# Mutations in a Minibinder against a Deazaflavin-Dependent Nitroreductase

The target is a deazaflavin-dependent nitroreductase from Mycobacteriales, possibly a single domain of it.

Target sequence: MPKAYRVNVFVRFNNAVMRALIRGDVRIGTFAVLTVRGRKSGTPVSVPLVVFPHGDSEYLVASYGIVNWVRNLRAAEGRAELRRGGDVEQVCAVELPAEQAGPVLRSSLLTGPPGIPRPIVAVFRRFFVLPYLDVGMDSADDEFVRAAHTHPVFRLARFVQR

Starting minibinder, the first parent: DEEIVERGREVARRLREAGDSERARRAIRALFERHQAPDYEYQLDLAKNDDEILAVFIRFVLDNADELTLDELDALVR

Every structure and every effect described here is computed; no laboratory binding measurement informs any of it.

1. The D39W+R59E+E67Q mutant is predicted to engage the target far less strongly than the parent does. In the parent, D39, on the binder's helix 3, packs against target residues V45, V47, N68 and W69, and hydrogen-bonds to N68, N72 and the backbone of W69. On helix 4, R59 packs on target T43, and E67 forms a salt bridge with target R71. The model cannot place this mutant reliably, so its new contacts are unknown. One likely factor is charge, since glutamine cannot pair with R71 as glutamate does, but the three mutations are not separated. The parent stays.

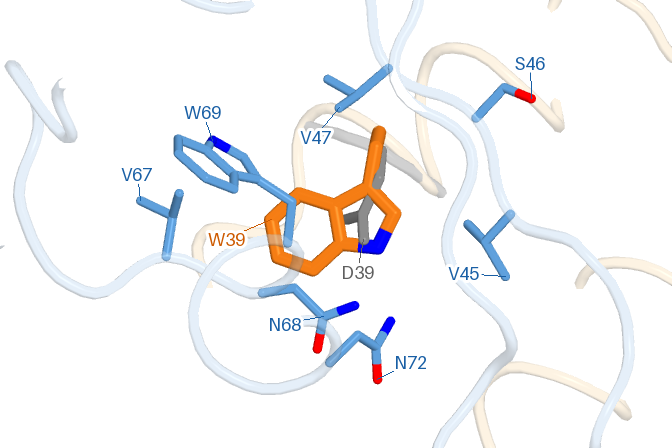
D39W laid onto the parent's pose, with the old side chain in gray, the new one in orange and target residues V45, V47, N68, W69 and N72 in blue. These views use one predicted model apiece and draw its polar contacts as dashes; the text goes by what most predictions agree on, which may be fewer bonds.

2. With Q36F+L62W+E67F in place, the target is predicted to be engaged worse than by the parent. Q36 sits in the loop before helix 3, where it packs on target V67 and shares a backbone-to-backbone hydrogen bond with N68. L62, on helix 4, packs on target S41, and E67 again pairs with R71. The mutant has no dependable pose to compare. Phenylalanine at 67 carries no charge to offer R71, which may contribute, though the two other large aromatic side chains could matter just as much. The parent is kept.

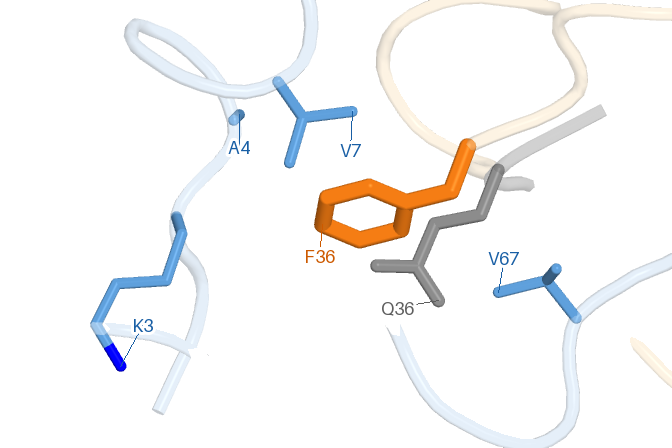
Q36F, with target residues K3, A4, V7 and V67.

3. Scoring D45W suggests poorer predicted binding to the target than the parent's. This is a single mutation, so the effect belongs to position 45 alone. In the parent, D45 on helix 3 packs on target R19 and forms a salt bridge with it. The mutant's own contacts cannot be read with confidence. A plausible reason for the drop is that tryptophan, though large enough to cover an arginine, has no negative charge to balance it. The parent carries on unchanged.

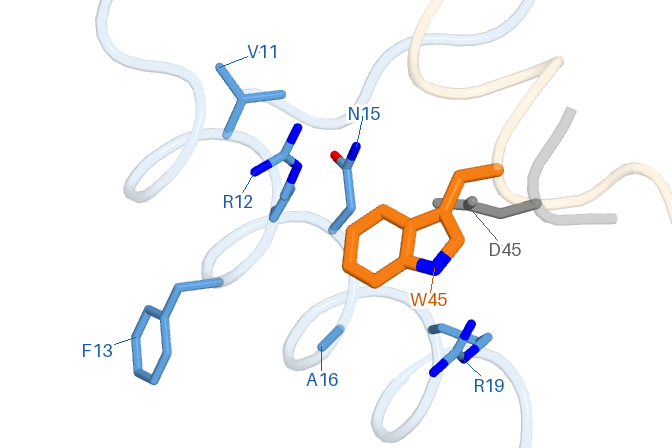
D45W, with target residues V11, R12, N15, A16 and R19 among those drawn.

4. Model output for D39R+L46F: predicted binding to the target is far weaker than the parent's. D39 is the helix 3 acid that bonds to target N68, N72 and the W69 backbone while packing beside V45 and V47. L46, further along the same helix, packs on target R19. No trustworthy arrangement emerges for the mutant. Arginine is longer than aspartate and opposite in charge, so it probably cannot take over that compact set of polar contacts. The share due to L46F remains unknown, and the parent is retained.

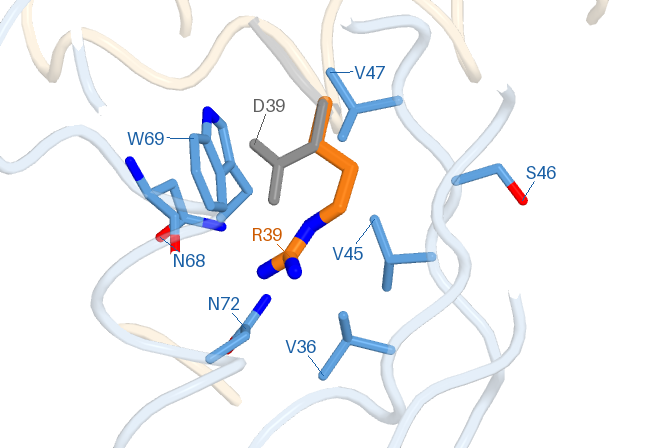
D39R laid onto the parent's pose, with target residues V45, V47, N68, W69 and N72.

5. The Q43T mutant is predicted to engage the target far less strongly than the parent does. Q43 lies on helix 3, facing a target strand: it packs on V45, and its side chain hydrogen-bonds to the backbone of S46. Threonine is also polar, but shorter, and may not reach as well from this parent's position. That is only an inference, because the model gives no confident placement for the mutant. With one mutation made, the predicted loss can at least be assigned to it. The parent remains the same.

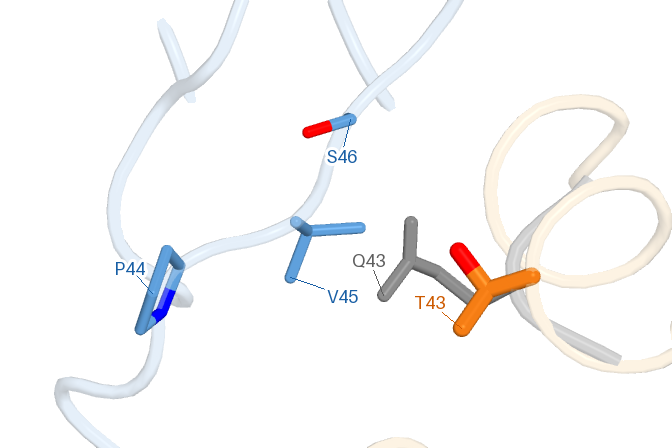
Q43T laid onto the parent's pose, with target residues P44, V45 and S46.

6. With R59A in place, the target is predicted to be engaged far better than by the parent. R59 on helix 4 packs on target T43, and the much smaller A59 still does. Elsewhere, Y40 gains a hydrogen bond to target N72, Q43 gains one to S46, and N64 gains one to N68, while D39 loses its bond to N68. The arginine had no acidic partner on the target, so trading a long, charged side chain for a small, neutral one may let the surfaces settle together more easily. R59A is carried forward, and this mutant becomes the parent.

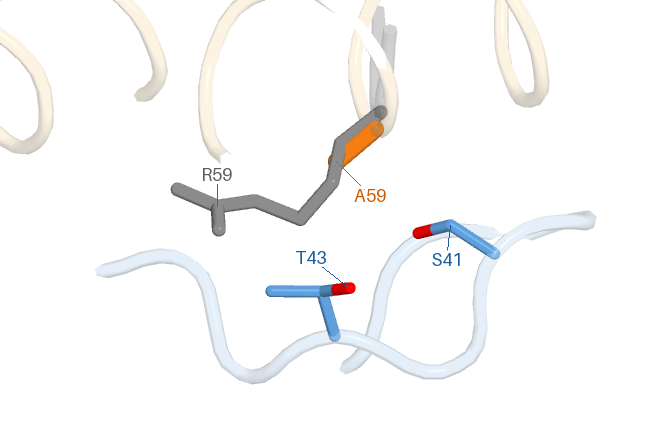
R59A, with target residues S41 and T43.

7. Scoring R29E+Q43T suggests far poorer predicted binding to the target than the new parent's. R29, on helix 2, only grazes target R12, a residue of like charge. Q43 now makes two hydrogen bonds to S46, one to its backbone and one to its side chain, besides packing on V45. The mutant's interface is not predicted confidently. Glutamate ought to suit R12 better than arginine does, so the shorter threonine is the likelier source of trouble, in keeping with the result for Q43T alone. The parent is not replaced.

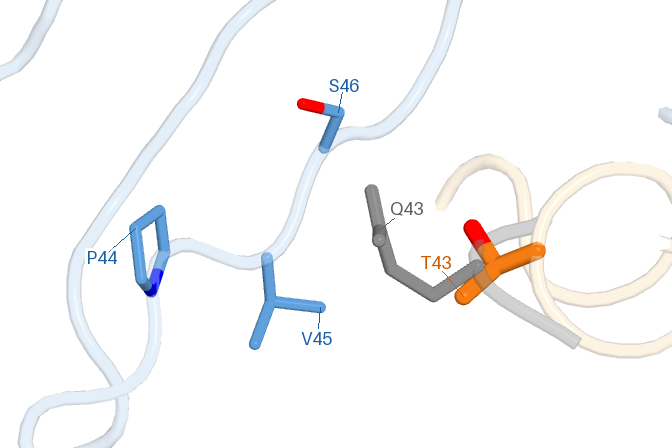
Q43T laid onto the parent's pose, with target residues P44, V45 and S46.

8. Model output for Q36G+Y42F+Q43T: predicted binding to the target is far weaker than the parent's. Q36 contributes packing on V67 and a backbone hydrogen bond with N68. Y42, on helix 3, packs on target R19, S46 and P48, and Q43 holds V45 and S46. The model offers no firm pose for the triple mutant. Y42F removes only a hydroxyl group and keeps the aromatic ring, so Q43T again looks the more probable cause, although Q36G cannot be excluded. The parent stands.

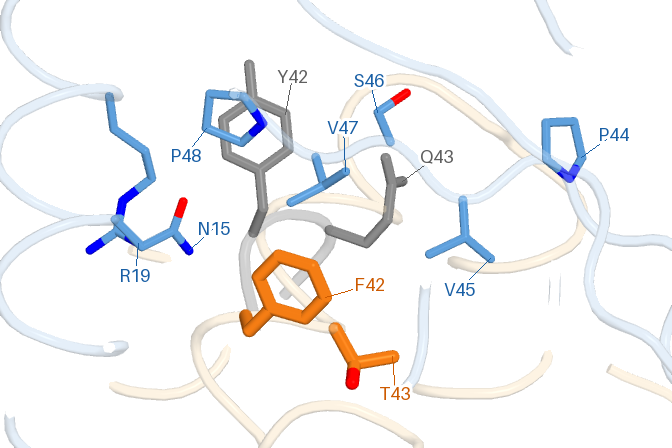
Y42F and Q43T laid onto the parent's pose, with target residues R19, V45, S46 and P48 among those drawn.

9. The Y42F+Q43T mutant is predicted to engage the target far less strongly than the parent does. This pair leaves Q36 intact, so the glycine at that position is not needed for a large predicted loss. The parent's Y42 packs on R19, S46 and P48, while its neighbor Q43 packs on V45 and bonds to S46. What replaces those contacts is unclear, since the mutant lacks a reliable pose. The shortened side chain at 43 remains a reasonable suspect, but Y42F has not been examined alone. The parent is unchanged.

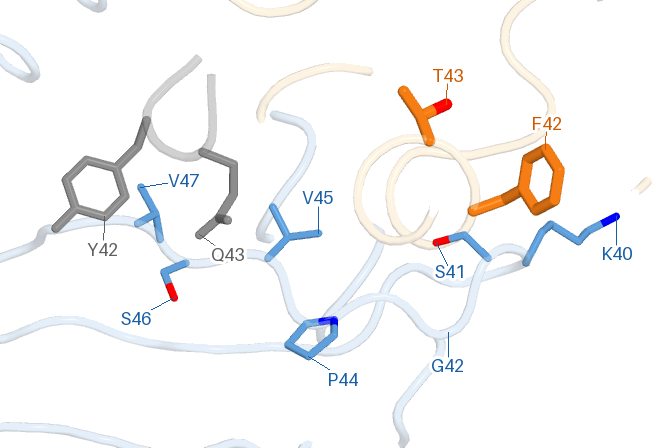
Y42F and Q43T laid onto the parent's pose, with target residues P44, V45, S46 and V47 among those drawn.

10. With R29A+E33L+N64V in place, the target is predicted to be engaged about as well as by the parent. A29 has no lasting contact with the target. On the same helix, E33 gives up its salt bridge with R12, and L33 merely brushes V7. On helix 4, N64 loses its hydrogen bonds to R39 and N68, leaving V64 with only slight contact with both. Q43 also loses its bond to the S46 side chain. These contacts may each be worth little, or gains and losses may cancel; the combination cannot tell. The parent is kept.

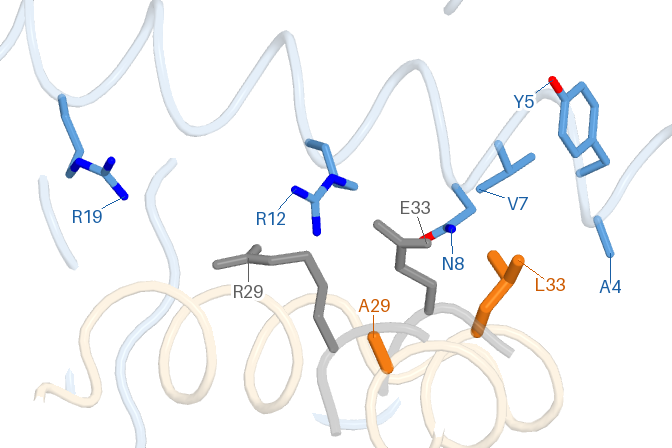
E33L and R29A, with target residues Y5, V7, N8 and R12 among those drawn.

11. Scoring R29E suggests essentially unchanged predicted binding to the target. The contact itself does change: where R29 lightly touched target R12, a like charge, E29 forms a salt bridge with it. The chemistry is favorable on paper, yet the overall prediction hardly moves. Perhaps the new attraction is offset by the cost of stripping water from two charged groups. The result shows that adding a salt bridge need not improve a design. The parent, with R29, goes forward.

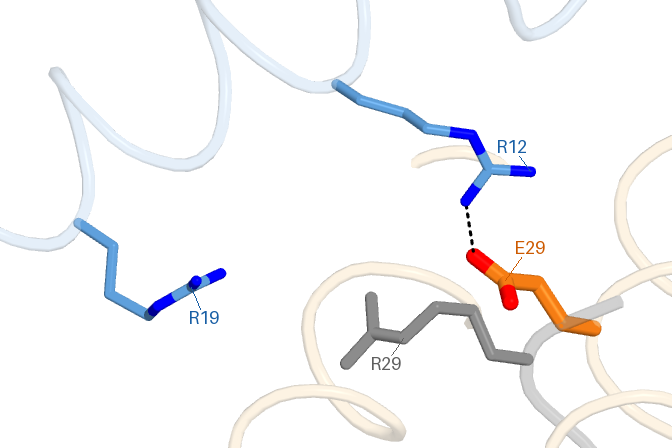
R29E, with target residues R12 and R19.

12. Model output for D63N+E67V: predicted binding to the target is far weaker than the parent's. D63 on helix 4 is densely connected. Its side chain hydrogen-bonds to S41 and to the backbones of R39, K40 and S41, its own backbone bonds to R39, and it packs on G38, R39 and S41. E67, one helical turn on, pairs with R71. The mutant's contacts are not resolved with confidence. Both mutations remove a negative charge from a region of the target rich in positive ones, which probably hurts, but their separate effects are unknown. The parent survives.

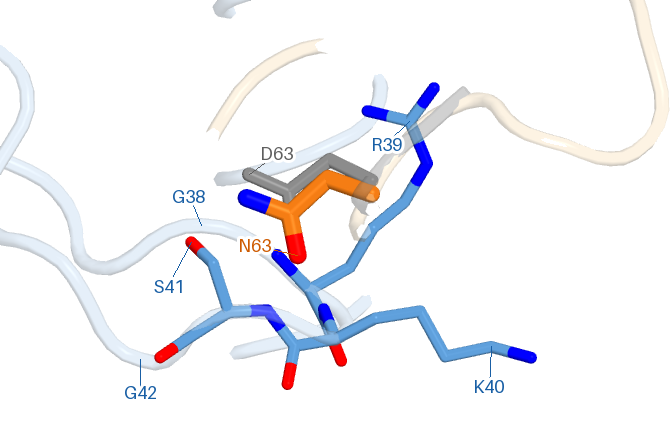
D63N laid onto the parent's pose, with target residues G38, R39, K40, S41 and G42.

13. The N64H mutant is predicted to engage the target far less strongly than the parent does. N64 on helix 4 hydrogen-bonds to target R39 and N68; H64 keeps only the bond to N68. Two bonds are also lost on helix 3, from Y40 to N72 and from Q43 to S46. Losing polar contacts at 64 is not a sufficient explanation, because N64V also loses them within a mutant predicted to match its parent. Histidine's larger ring may instead disturb the fit. The parent continues.

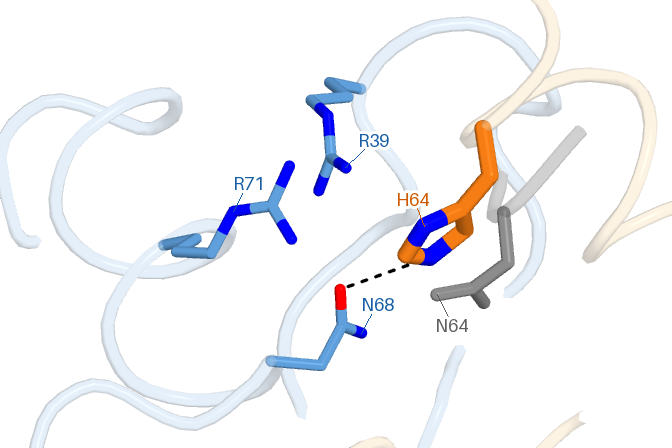
N64H, with target residues R39, N68 and R71.

14. With Y40F+D45Y+D63T in place, the target is predicted to be engaged far worse than by the parent. Y40, on helix 3, packs on V45 and N68 and hydrogen-bonds to N72, a bond phenylalanine cannot make. D45 packs on R19, and D63 holds the R39 to S41 loop. The model does not settle on a pose for this mutant. Threonine at 63 lacks the acid's charge, so losing that hub is a likely contributor, but the other two mutations blur the picture. The parent stays in place.

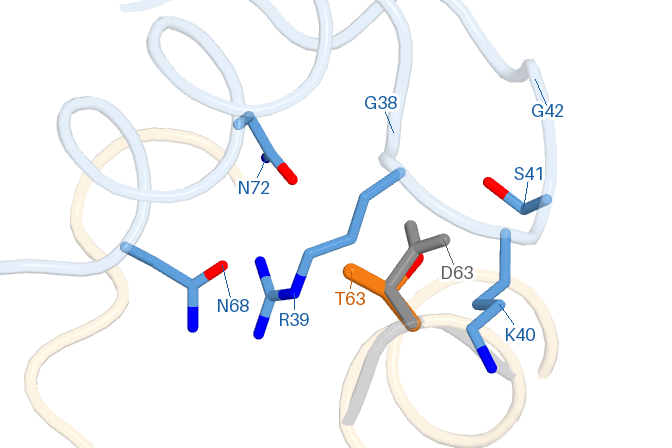
D63T laid onto the parent's pose, with target residues G38, R39, K40 and S41 among those drawn.

15. Scoring R29E+Y42F suggests better predicted binding to the target than the parent's. F42 keeps the packing on R19, S46 and P48 and adds I22 and V33. E29 has no steady contact here, and the loop loses Q36's contacts with V67 and N68 and A37's packing on N68. R29E alone leaves the prediction about level, so the gain seems to need Y42F, either by itself or in combination. A ring without a hydroxyl suits nonpolar I22 and V33, which may be the reason. Both mutations are carried forward in the new parent.

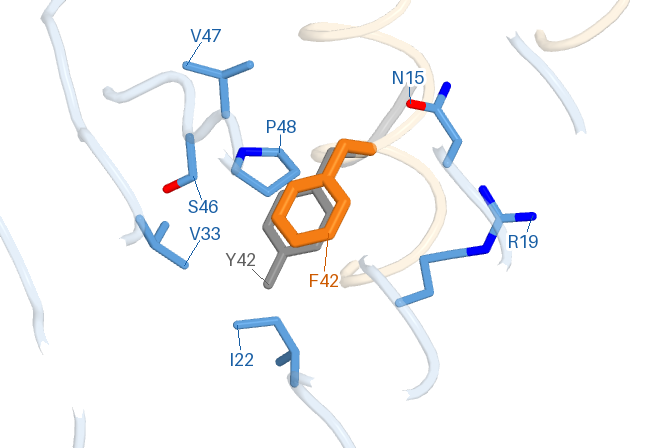
Y42F, with target residues R19, I22, V33, S46 and P48 among those drawn.

16. Model output for Q43T+N49D+I53R: predicted binding to the target is better than the parent's. T43 still packs on V45 and hydrogen-bonds to the backbone of S46, losing only the bond to the S46 side chain. Neither position 49, in a loop, nor position 53, on helix 4, touches the target steadily before or after. The contacts therefore do not explain the gain, nor why threonine is tolerated here after faring badly in earlier parents. The credit belongs to the set, and all three mutations pass into the new parent.

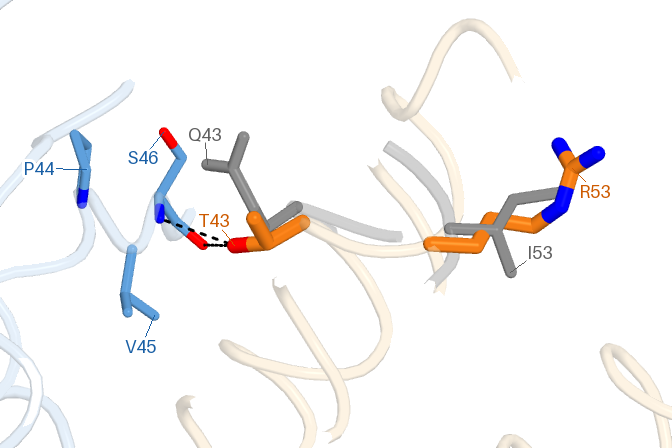
Q43T and I53R, with target residues P44, V45 and S46.

17. The Y40I+E41D+D63E mutant is predicted to engage the target far less strongly than the parent does. Y40 packs on V45 and N68 and bonds to N72; E41, its neighbor, has no steady target contact; D63 grips the R39 to S41 loop. The mutant's pose is too uncertain to interpret. Glutamate preserves the charge at 63 but is longer, so it may not fit the same tight set of bonds. Isoleucine at 40 also gives up a polar group, and the two effects cannot be separated. The parent is retained.

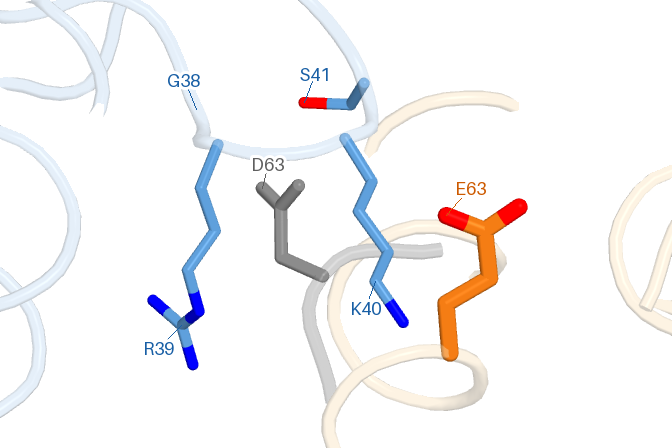
D63E laid onto the parent's pose, with target residues G38, R39, K40 and S41.

18. With E22P+Q36G+L62E in place, the target is predicted to be engaged about as well as by the parent. Position 22, on helix 2, makes no steady contact either way. Q36 packs on target Y5 in this parent; G36 gives that up, but its backbone hydrogen-bonds to N68. On helix 4, E62 still packs on S41, as L62 did. The exchange of side-chain packing for backbone bonding at 36 may roughly balance out. The parent is not displaced.

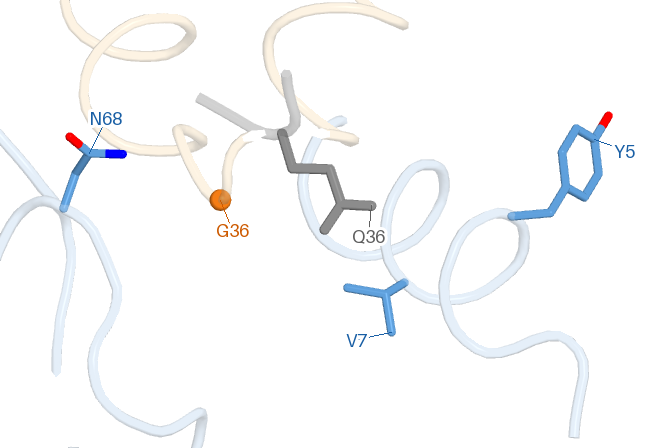
Q36G, with target residues Y5, V7 and N68.

19. Scoring E33R+D45E+E67P suggests far poorer predicted binding to the target than the parent's. In this parent, E33 packs on target V7, D45 has no steady contact, and E67 keeps its salt bridge with R71. No dependable pose is available for the mutant. Proline cannot provide the charge that R71 pairs with, a likely part of the loss, though E33R may add to it. The parent remains, and it is the overall best design.

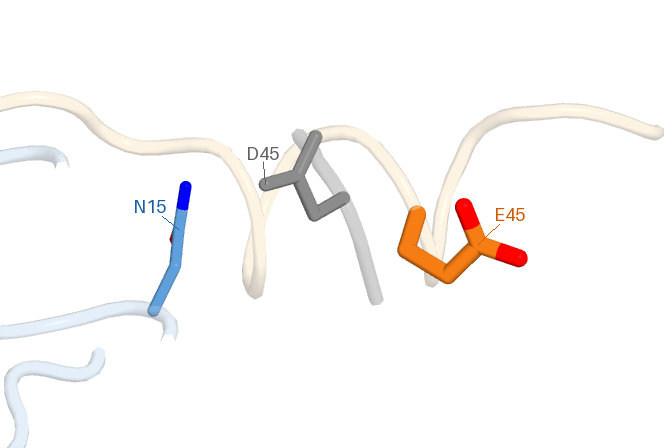
D45E laid onto the parent's pose, with target residue N15.

The best design carries R29E, Y42F, Q43T, N49D, I53R and R59A, and is predicted to bind far better than the starting one: DEEIVERGREVARRLREAGDSERARRAIEALFERHQAPDYEFTLDLAKDDDERLAVFIAFVLDNADELTLDELDALVR

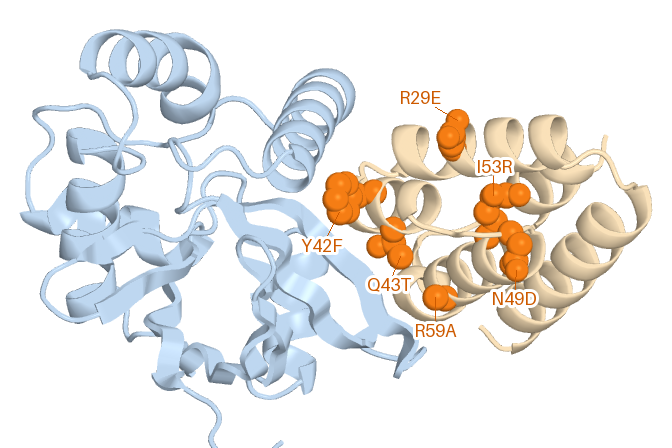
The whole final complex, with the target in pale blue, the binder in pale orange and the side chains that differ from the start as orange spheres.

What does this target want from a binder? The predictions favor a helix 3 that lies against the strand from V45 to P48 and the helix bearing N68, W69 and N72. Position 39 appears to want a short acid, as mutants with tryptophan or arginine there do worse, though never in isolation. Position 40 favors tyrosine, which combines an aromatic ring with a hydrogen bond to N72. Position 42 favors a nonpolar aromatic ring against V33 and P48. Position 43 needs a polar side chain that reaches the S46 backbone; threonine serves in the final design but not in earlier parents, so its value depends on context.

On helix 4, the predictions favor aspartate at 63, the hub for the R39 to S41 loop; asparagine, threonine and glutamate all appear in far weaker mutants, each alongside other mutations. Glutamate at 67 suits R71, and every replacement tried falls in a weaker mutant, again never alone. A small residue at 59 is the clearest single gain. At 64, asparagine works and histidine is best avoided, while valine is tolerated in one combination.

Positions 29, 36 and 62 look more forgiving. The broader advice is to protect the acids at 39, 63 and 67, avoid bulk or unpaired charge where the fit is close, and not assume that an extra salt bridge will help.